The binder covered a mostly helical surface near the N-terminus of an ASCH domain-containing protein from Pelagibius. There, small alanine and valine side chains lay beside arginine and lysine, with loops bordering the patch.

Target sequence: MSEAAEVAAYRVRMKADLGLEADTVVEAFRFGDSPDLADQLVELVVSGPKRATVGWIADAELDGEVLAEVGDHFIVLDGAGRPRCTIRVTETRRGSLLSADEAFAWDEGEGDRTLAWWLDGHREFFARRSVEIGLPFDEAESELLFERFEVVHRAG

Starting minibinder, 68 residues: MYSYYFKVEEYSLDFEFDPKSGKSKQILLEEFVAVYLNLQDKVDDPEIRERIKAEFLKLLEEFEEAIQ

The two are predicted to dock like this:
């Protein structure tokens, strides 16, 4: 079965299990910027403490993506494009990288879960994205979408 | 109107879609896969399940090409 068909099969089952209408749009995505990072981050969601994420709004808008809203469902894929779980967005806010706080770094659940580690990691990540998309990133000014979520369905 | 059929023993799959319906490729693929999953849910015999899967995968290639 193709990767697209595998995701479609999971989406059909997930919608039925959650009582969602068959025509509900549920997008699928991977965390991070590489297959290895996507594997690591989705495992933190499925088996670990990861319950938050942050994205660069200008990057999403360049891709034509609609920004997440509270109540939205998303399928999280592993690095091979296989569905692992469904999350539901519970909170969003806009802010700069420097607006992050210790509570958010803890809820994102990466590394040692400290704000210092979080800032270092995200400075590195957005520097890579800046090069890849040709758009300057400014940690004090660039708008990020901070999201919290819950895991509402697990594949397999 | 495109049509997709197979029969394995007493089990059959019958799916049609209108390319002018305006449905997204994602929704069309989900509808086709949903019919297959519903059929497989009714089958207890693993040999018959494998035969149904093989027939479905042949049609799925044609279907995915048709909705591109």
């Amino acid at each position: 079965m193709s990767e697209a068909a595998e995701v479609a099969a999971y989406r059909v089952r997930m919608k039925a299990d959650l009582g969602l209408e068959a025509d509900t749009v549920v997008e699928a995505f991977r965390f991070g910027d590489s297959p290895d990072l996507a594997d690591q981050l989705v495992e933190l969601v499925v088996s670990g403490p990861k319950r938050a994420t942050v994205g660069w709004i200008a990057d999403a808008e360049l891709d034509g993506e609609v920004l997440a809203e509270v109540g939205d469902h998303f399928i999280v894929l592993d690095g091979a494009g296989r569905p692992r779980c469904t999350i539901r967005v519970t909170e969003t806010r806009r802010g700069s990288l420097l607006s992050a706080d210790e509570a958010f770094a803890w809820d994102e659940g990466e590394g040692d879960r400290t704000l210092a580690w979080w800032l270092d990691g995200h400075r590195e990540f957005f520097a890579r994205r800046s090069v890849e998309i040709g758009l300057p990133f400014d940690e004090a000014e660039s708008e990020l979408l901070f999201e919290r979520f819950e895991v509402v369905h697990r594949a397999g | 109107m495109y049509s997709y059929y197979f029969k394995v023993e007493e089990y059959s799959l019958d799916f049609e879609f209108d390319p002018k319906s305006g449905k997204s490729k994602q929704i069309l693929l989900e509808e086709f896969v949903a019919v297959y999953l519903n059929l497989q849910d009714k089958v207890d015999d693993p040999e018959i399940r494998e035969r149904i899967k093989a027939e479905f995968l042949k049609l799925l290639e044609e279907f995915e090409e048709a909705i591109q």

All structures and outcomes here were computed rather than measured, so every effect on binding is a prediction. At the start, the binder's first helix lay against the target's helix, while its second helix reached the tip of the target chain. Each round tested a mutation on the best design so far, called the baseline.

Round 1 introduced Y36N in the binder's first helix, where Tyr36 grazed target Met1. Grafting it onto the baseline loosened the predicted grip. Asn36 made no lasting target contact. So faint a lost contact offered little explanation, and Tyr36 stayed.

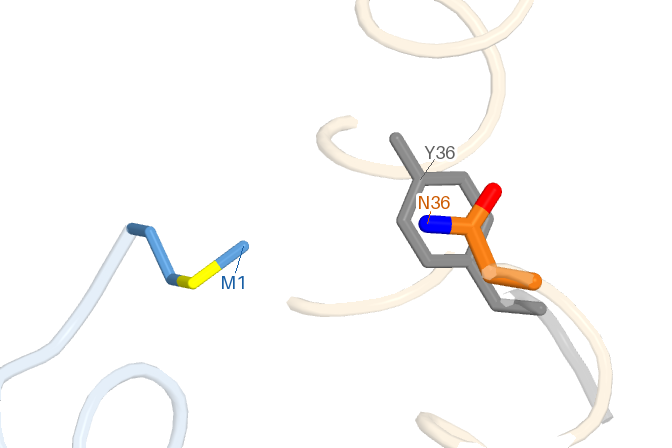
Y36N is shown beside target Met1, with the old side chain gray, the new one orange and the target blue. The close-ups each come from a single predicted structure, whose polar contacts are dashed; the description keeps to bonds found in a majority of the models.

Round 2 tested E61P in the second helix, where Glu61 had no steady partner on the target. Predicted affinity rose, and the variant became the baseline. Pro61 had no partner either, so the contacts did not explain the gain.

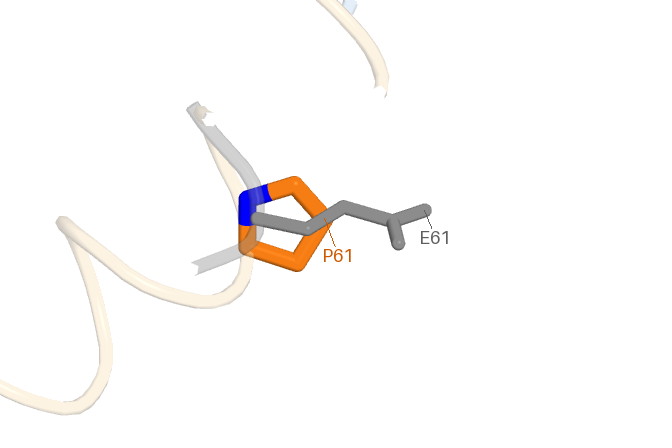
E61P is shown with no target residue near enough to draw.

Round 3 evaluated I27V in the first helix, where Ile27 rested against Asp23 in a target loop. This binder was predicted to bind more weakly than the baseline. Valine lost the contact, probably because it was too short to reach.

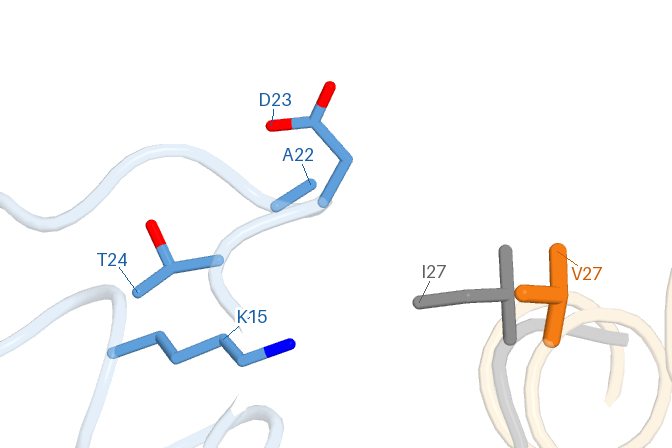
I27V is shown with target Lys15, Ala22, Asp23 and Thr24.

Round 4 made L29A at a first-helix leucine that lay against target Ala4 and Ala8. Modelled engagement faded sharply. No reliable pose emerged, which suggested that these small target residues needed a longer side chain to cover them.

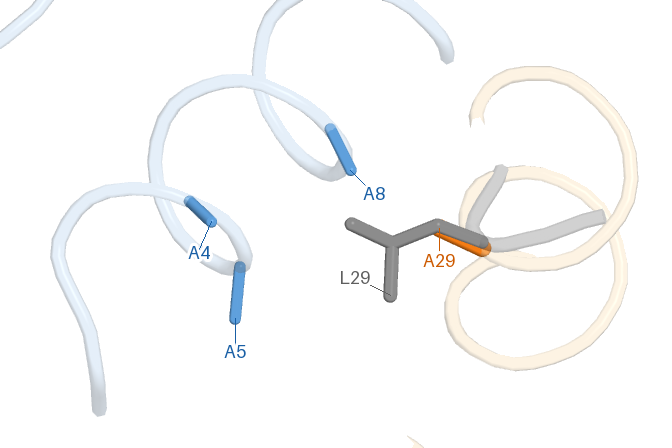
L29A is shown with target Ala4, Ala5 and Ala8.

Round 5 brought E64T to the second helix, where Glu64 hydrogen-bonded to target Ser2. Following this mutation, the binder was expected to bind far less tightly. Thr64 held no steady contact, and its hydroxyl presumably sat too close to the backbone to replace the bond.

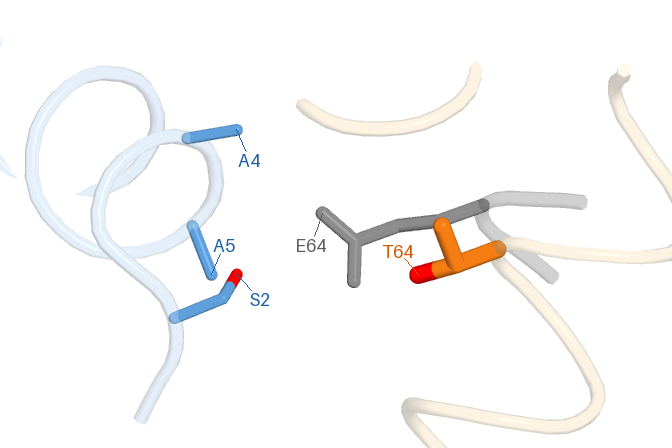
E64T is shown with target Ser2, Ala4 and Ala5.

Round 6 tried L37F at a first-helix leucine nestled among target Ala9, Val12 and Arg13. The prediction was a large regression from the baseline. The binder could not be placed with confidence, perhaps because the rigid ring did not fit where leucine had.

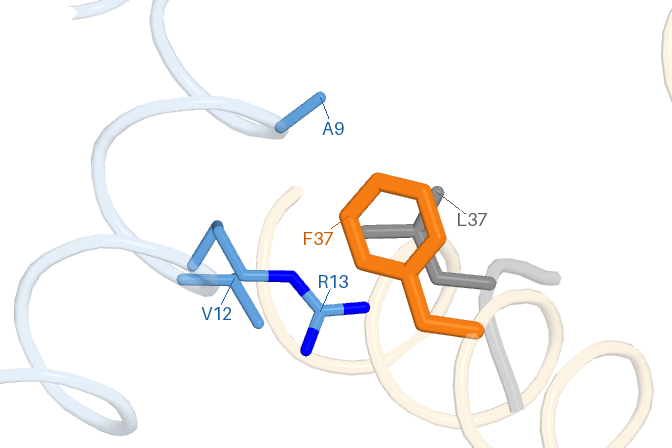
L37F is shown with target Ala9, Val12 and Arg13.

Round 7 introduced E30D in the first helix. Glu30 lay against target Ala8, Arg11 and Val12 and formed salt bridges with Arg11 and Lys15. Adding the mutation greatly improved the predicted grip, and E61P+E30D became the baseline.

Asp30 gave up target Ala8 but kept the other contacts, including the salt bridges. Binder Gln26 gained hydrogen bonds to target Arg11 and the backbone of Val26, along with packing against Val25. Aspartate carries glutamate's charge on a chain one carbon shorter, which may have let the helix settle closer to the target loop.

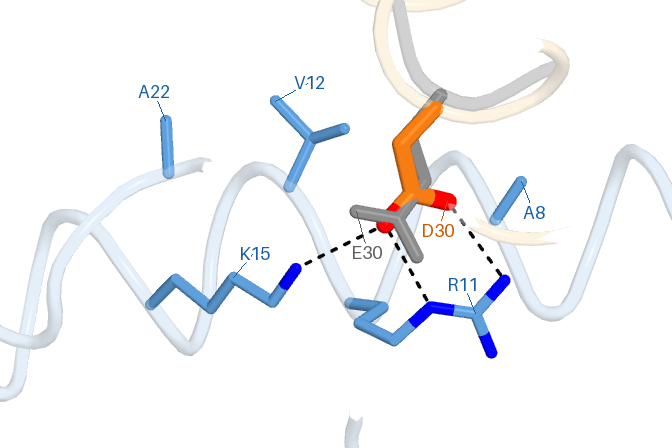
E30D is shown with target Ala8, Arg11, Val12, Lys15 and Ala22.

Round 8 tested L37E, replacing the leucine that touched target Ala9, Val12 and Arg13. Predicted affinity fell steeply. Glu37 only brushed target Met1 and Ala9, and a baseline salt bridge between binder Asp41 and target Arg13 disappeared. Despite the nearby arginine, this spot seemed to need well-fitted nonpolar packing more than a negative charge.

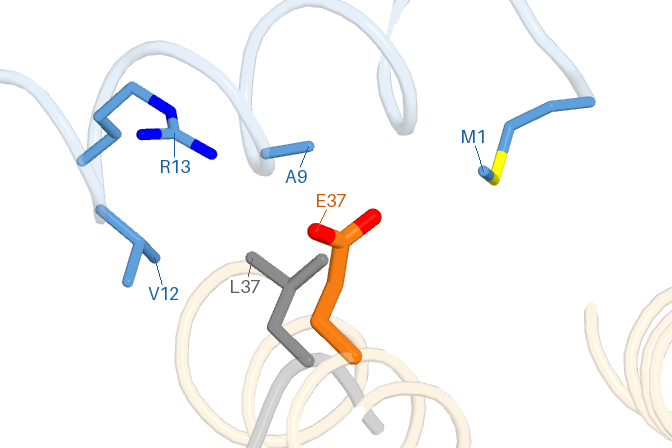
L37E is shown with target Met1, Ala9, Val12 and Arg13.

Round 9 evaluated D30W at the aspartate that paired with target Arg11 and Lys15 and touched Val12. Computed binding was weaker than the baseline's. The binder adopted a different pose, with Trp30 against target Arg123, Ala127, Phe137 and Glu139, hydrogen-bonding to the last. Trading a compact acid for a bulky ring probably made the original site less favorable.

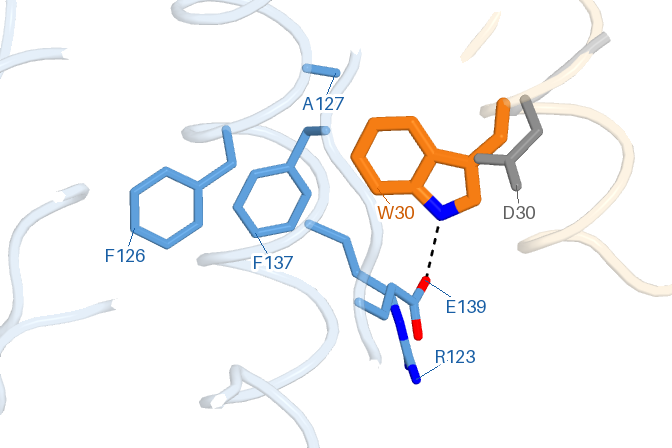
D30W is shown with target Arg123, Phe126, Ala127, Phe137 and Glu139, the old binder overlaid on the new pose.

Round 10 made E16T in the binder's second strand, where Glu16 had no lasting target contact. Modelled engagement remained about steady, and the baseline was kept. Thr16 also stayed out of the interface, the likely reason it mattered little.

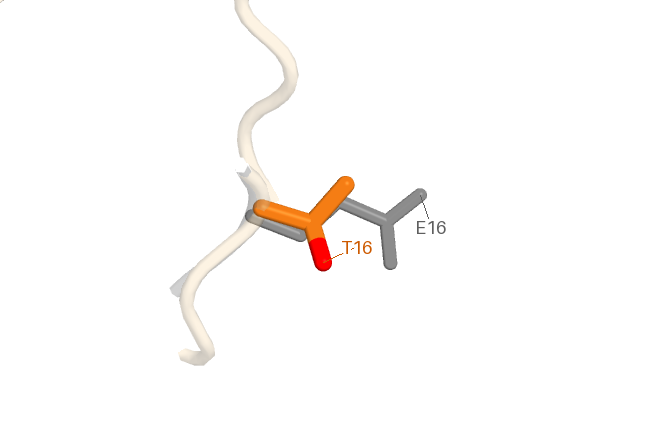
E16T is shown with no target residue in drawing range.

Round 11 tried L29F at the leucine covering target Ala4 and Ala8. After this change, the binder was expected to bind less tightly. Phe29 kept those contacts and added Ala5, but target Arg13 lost its packing with binder Leu37 and its salt bridge with binder Asp41. The ring may have nudged the helix, gaining locally at a cost farther along.

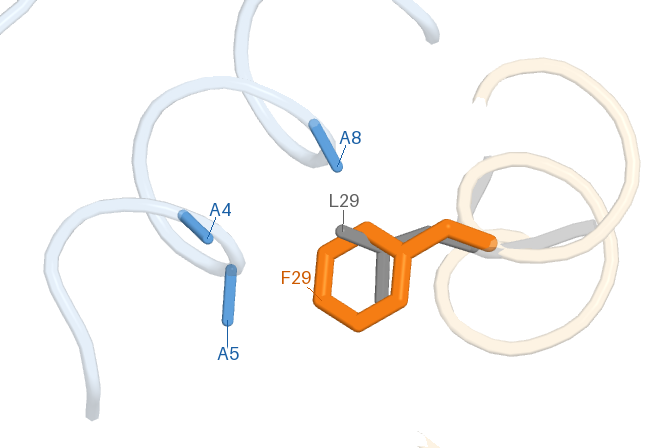
L29F is shown with target Ala4, Ala5 and Ala8.

Round 12 introduced I27T, with Ile27 now resting on target Asp23 and Val25. The result was a predicted step back from the baseline. Thr27 made no stable contact. Like valine, it probably lacked the reach to meet the loop.

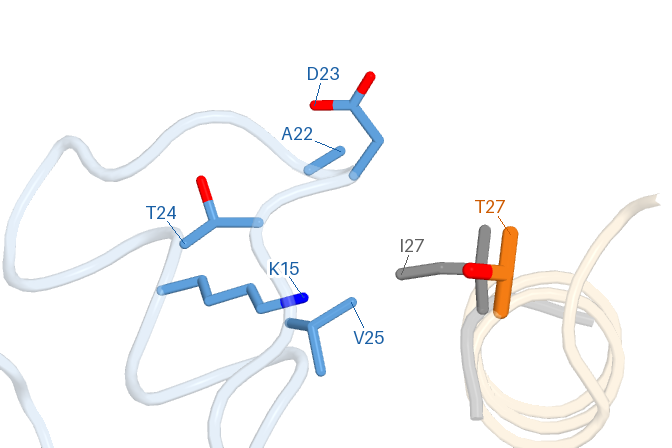
I27T is shown with target Lys15, Ala22, Asp23, Thr24 and Val25.

Round 13 tested L29M, again at the leucine over target Ala4 and Ala8. Grafting it on left the predicted grip essentially unchanged, so Leu29 was retained. Met29 lay against target Ala5 instead, and binder Val33 picked up that residue too. Flexible methionine apparently supplied comparable nonpolar coverage without a ring's bulk.

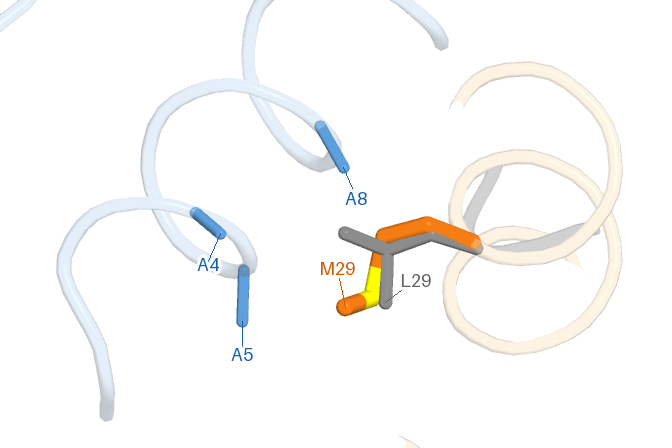
L29M is shown with target Ala4, Ala5 and Ala8.

Round 14 made E64G at the glutamate hydrogen-bonded to target Ser2. For this variant, predicted affinity dropped far below the baseline's. Gly64 had no steady contact, and the salt bridge from binder Asp41 to target Arg13 was lost. As with threonine, failure to reach Ser2 was a plausible cause, and glycine may also have loosened the helix.

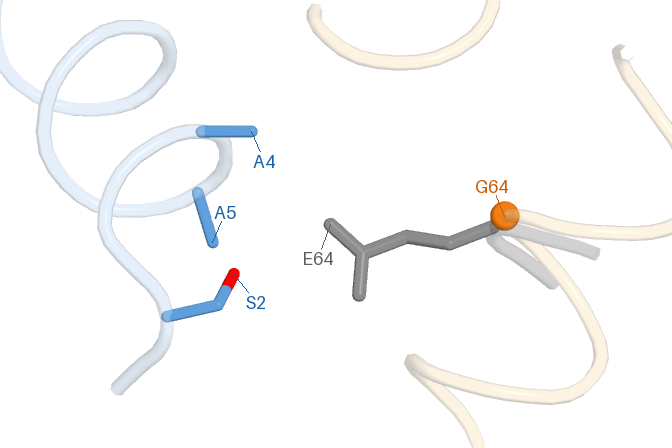
E64G is shown with target Ser2, Ala4 and Ala5.

Round 15 evaluated L29P at the leucine contacting target Ala4 and Ala8. This binder was predicted to bind much more weakly, and no dependable pose was found. Proline probably both removed the packing and disturbed the helix at the interface, since it cannot donate a backbone hydrogen bond.

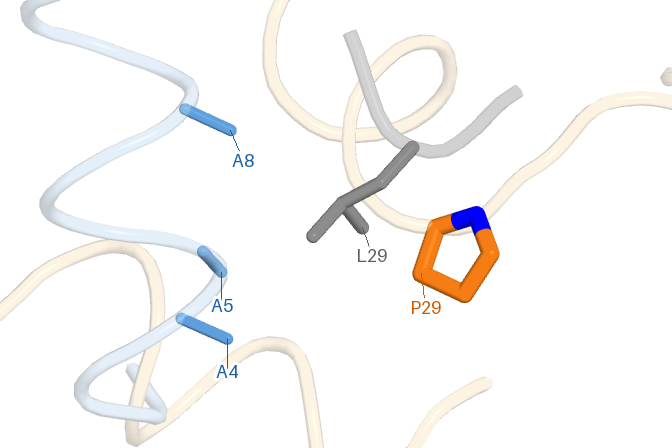
L29P is shown with target Ala4, Ala5 and Ala8, the variant overlaid on the earlier pose.

Round 16 tried D14N in the second strand, where Asp14 had no regular target partner. Predicted engagement held about level, and the mutation was not carried forward. Asn14 found no partner either, suggesting that this charge mattered little to the interface.

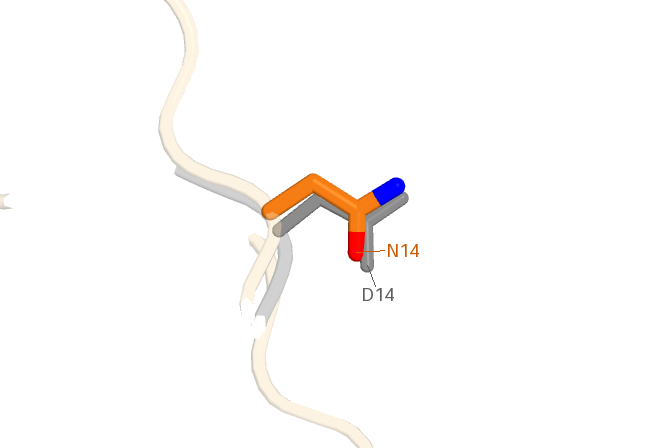
D14N is shown with no target residue close enough to include.

Round 17 introduced Y36L at a tyrosine that by now made no steady target contact. The binder was expected to bind about as tightly as the baseline, which stayed in place. Leu36 also lacked contacts. Leucine may have supported the binder's own helix better than asparagine had, although the two were tested on different baselines.

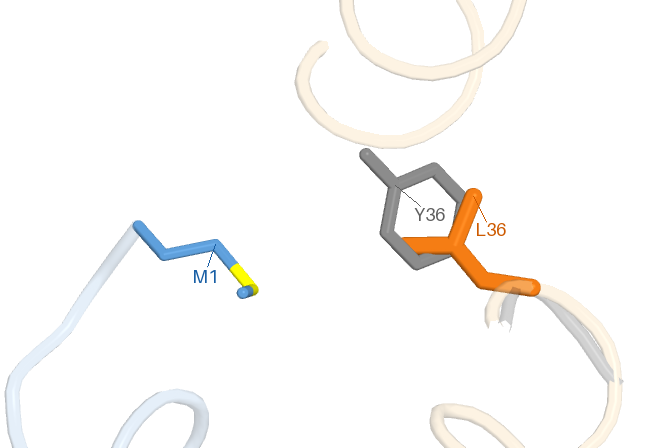
Y36L is shown with target Met1.

Round 18 tested D30G at the aspartate that touched target Val12 and bridged to Arg11 and Lys15. The prediction was a severe regression. Gly30 made no lasting contact and the pose changed. As with tryptophan, removing the acid seemed to release the binder from its position.

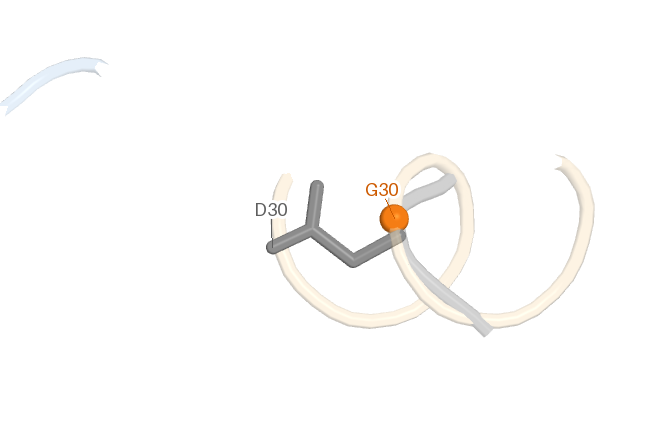
D30G is shown with the old binder overlaid on the new pose and no target residue near enough to draw.

The best design overall was E61P+E30D, which had a confidently modelled interface and was predicted to bind far better than the start.

Final sequence: MYSYYFKVEEYSLDFEFDPKSGKSKQILLDEFVAVYLNLQDKVDDPEIRERIKAEFLKLLPEFEEAIQ

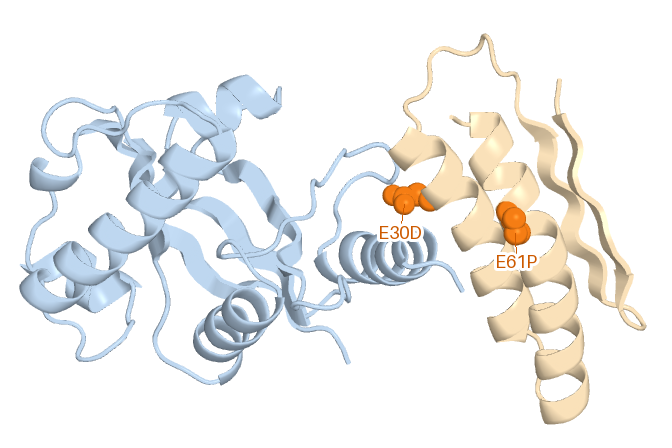
The final complex is shown with the target pale blue, the binder pale orange and the mutated side chains of E61P+E30D as orange spheres.

The predictions favored an acid at binder position 30 facing target Arg11 and Lys15, with aspartate much preferred to glutamate and accompanied by hydrogen bonds from binder Gln26. Along the same helix, they favored medium-sized nonpolar side chains: isoleucine at 27 to reach the target loop, leucine or methionine at 29 over the alanines, and leucine at 37 against target Ala9, Val12 and Arg13. In the second helix, they favored Glu64 reaching target Ser2 and, for unclear reasons, Pro61. Binder Val33, Ala34, Leu57 and Leu60 added packing and Asp41 a salt bridge, though these, like Gln26, were never varied.

The changes to avoid, according to the predictions, were removing the acid at binder position 30, shortening the side chain at 27, 29 or 64, placing an aromatic ring at 29 or 37, and introducing proline at 29, asparagine at 36 or glutamate at 37.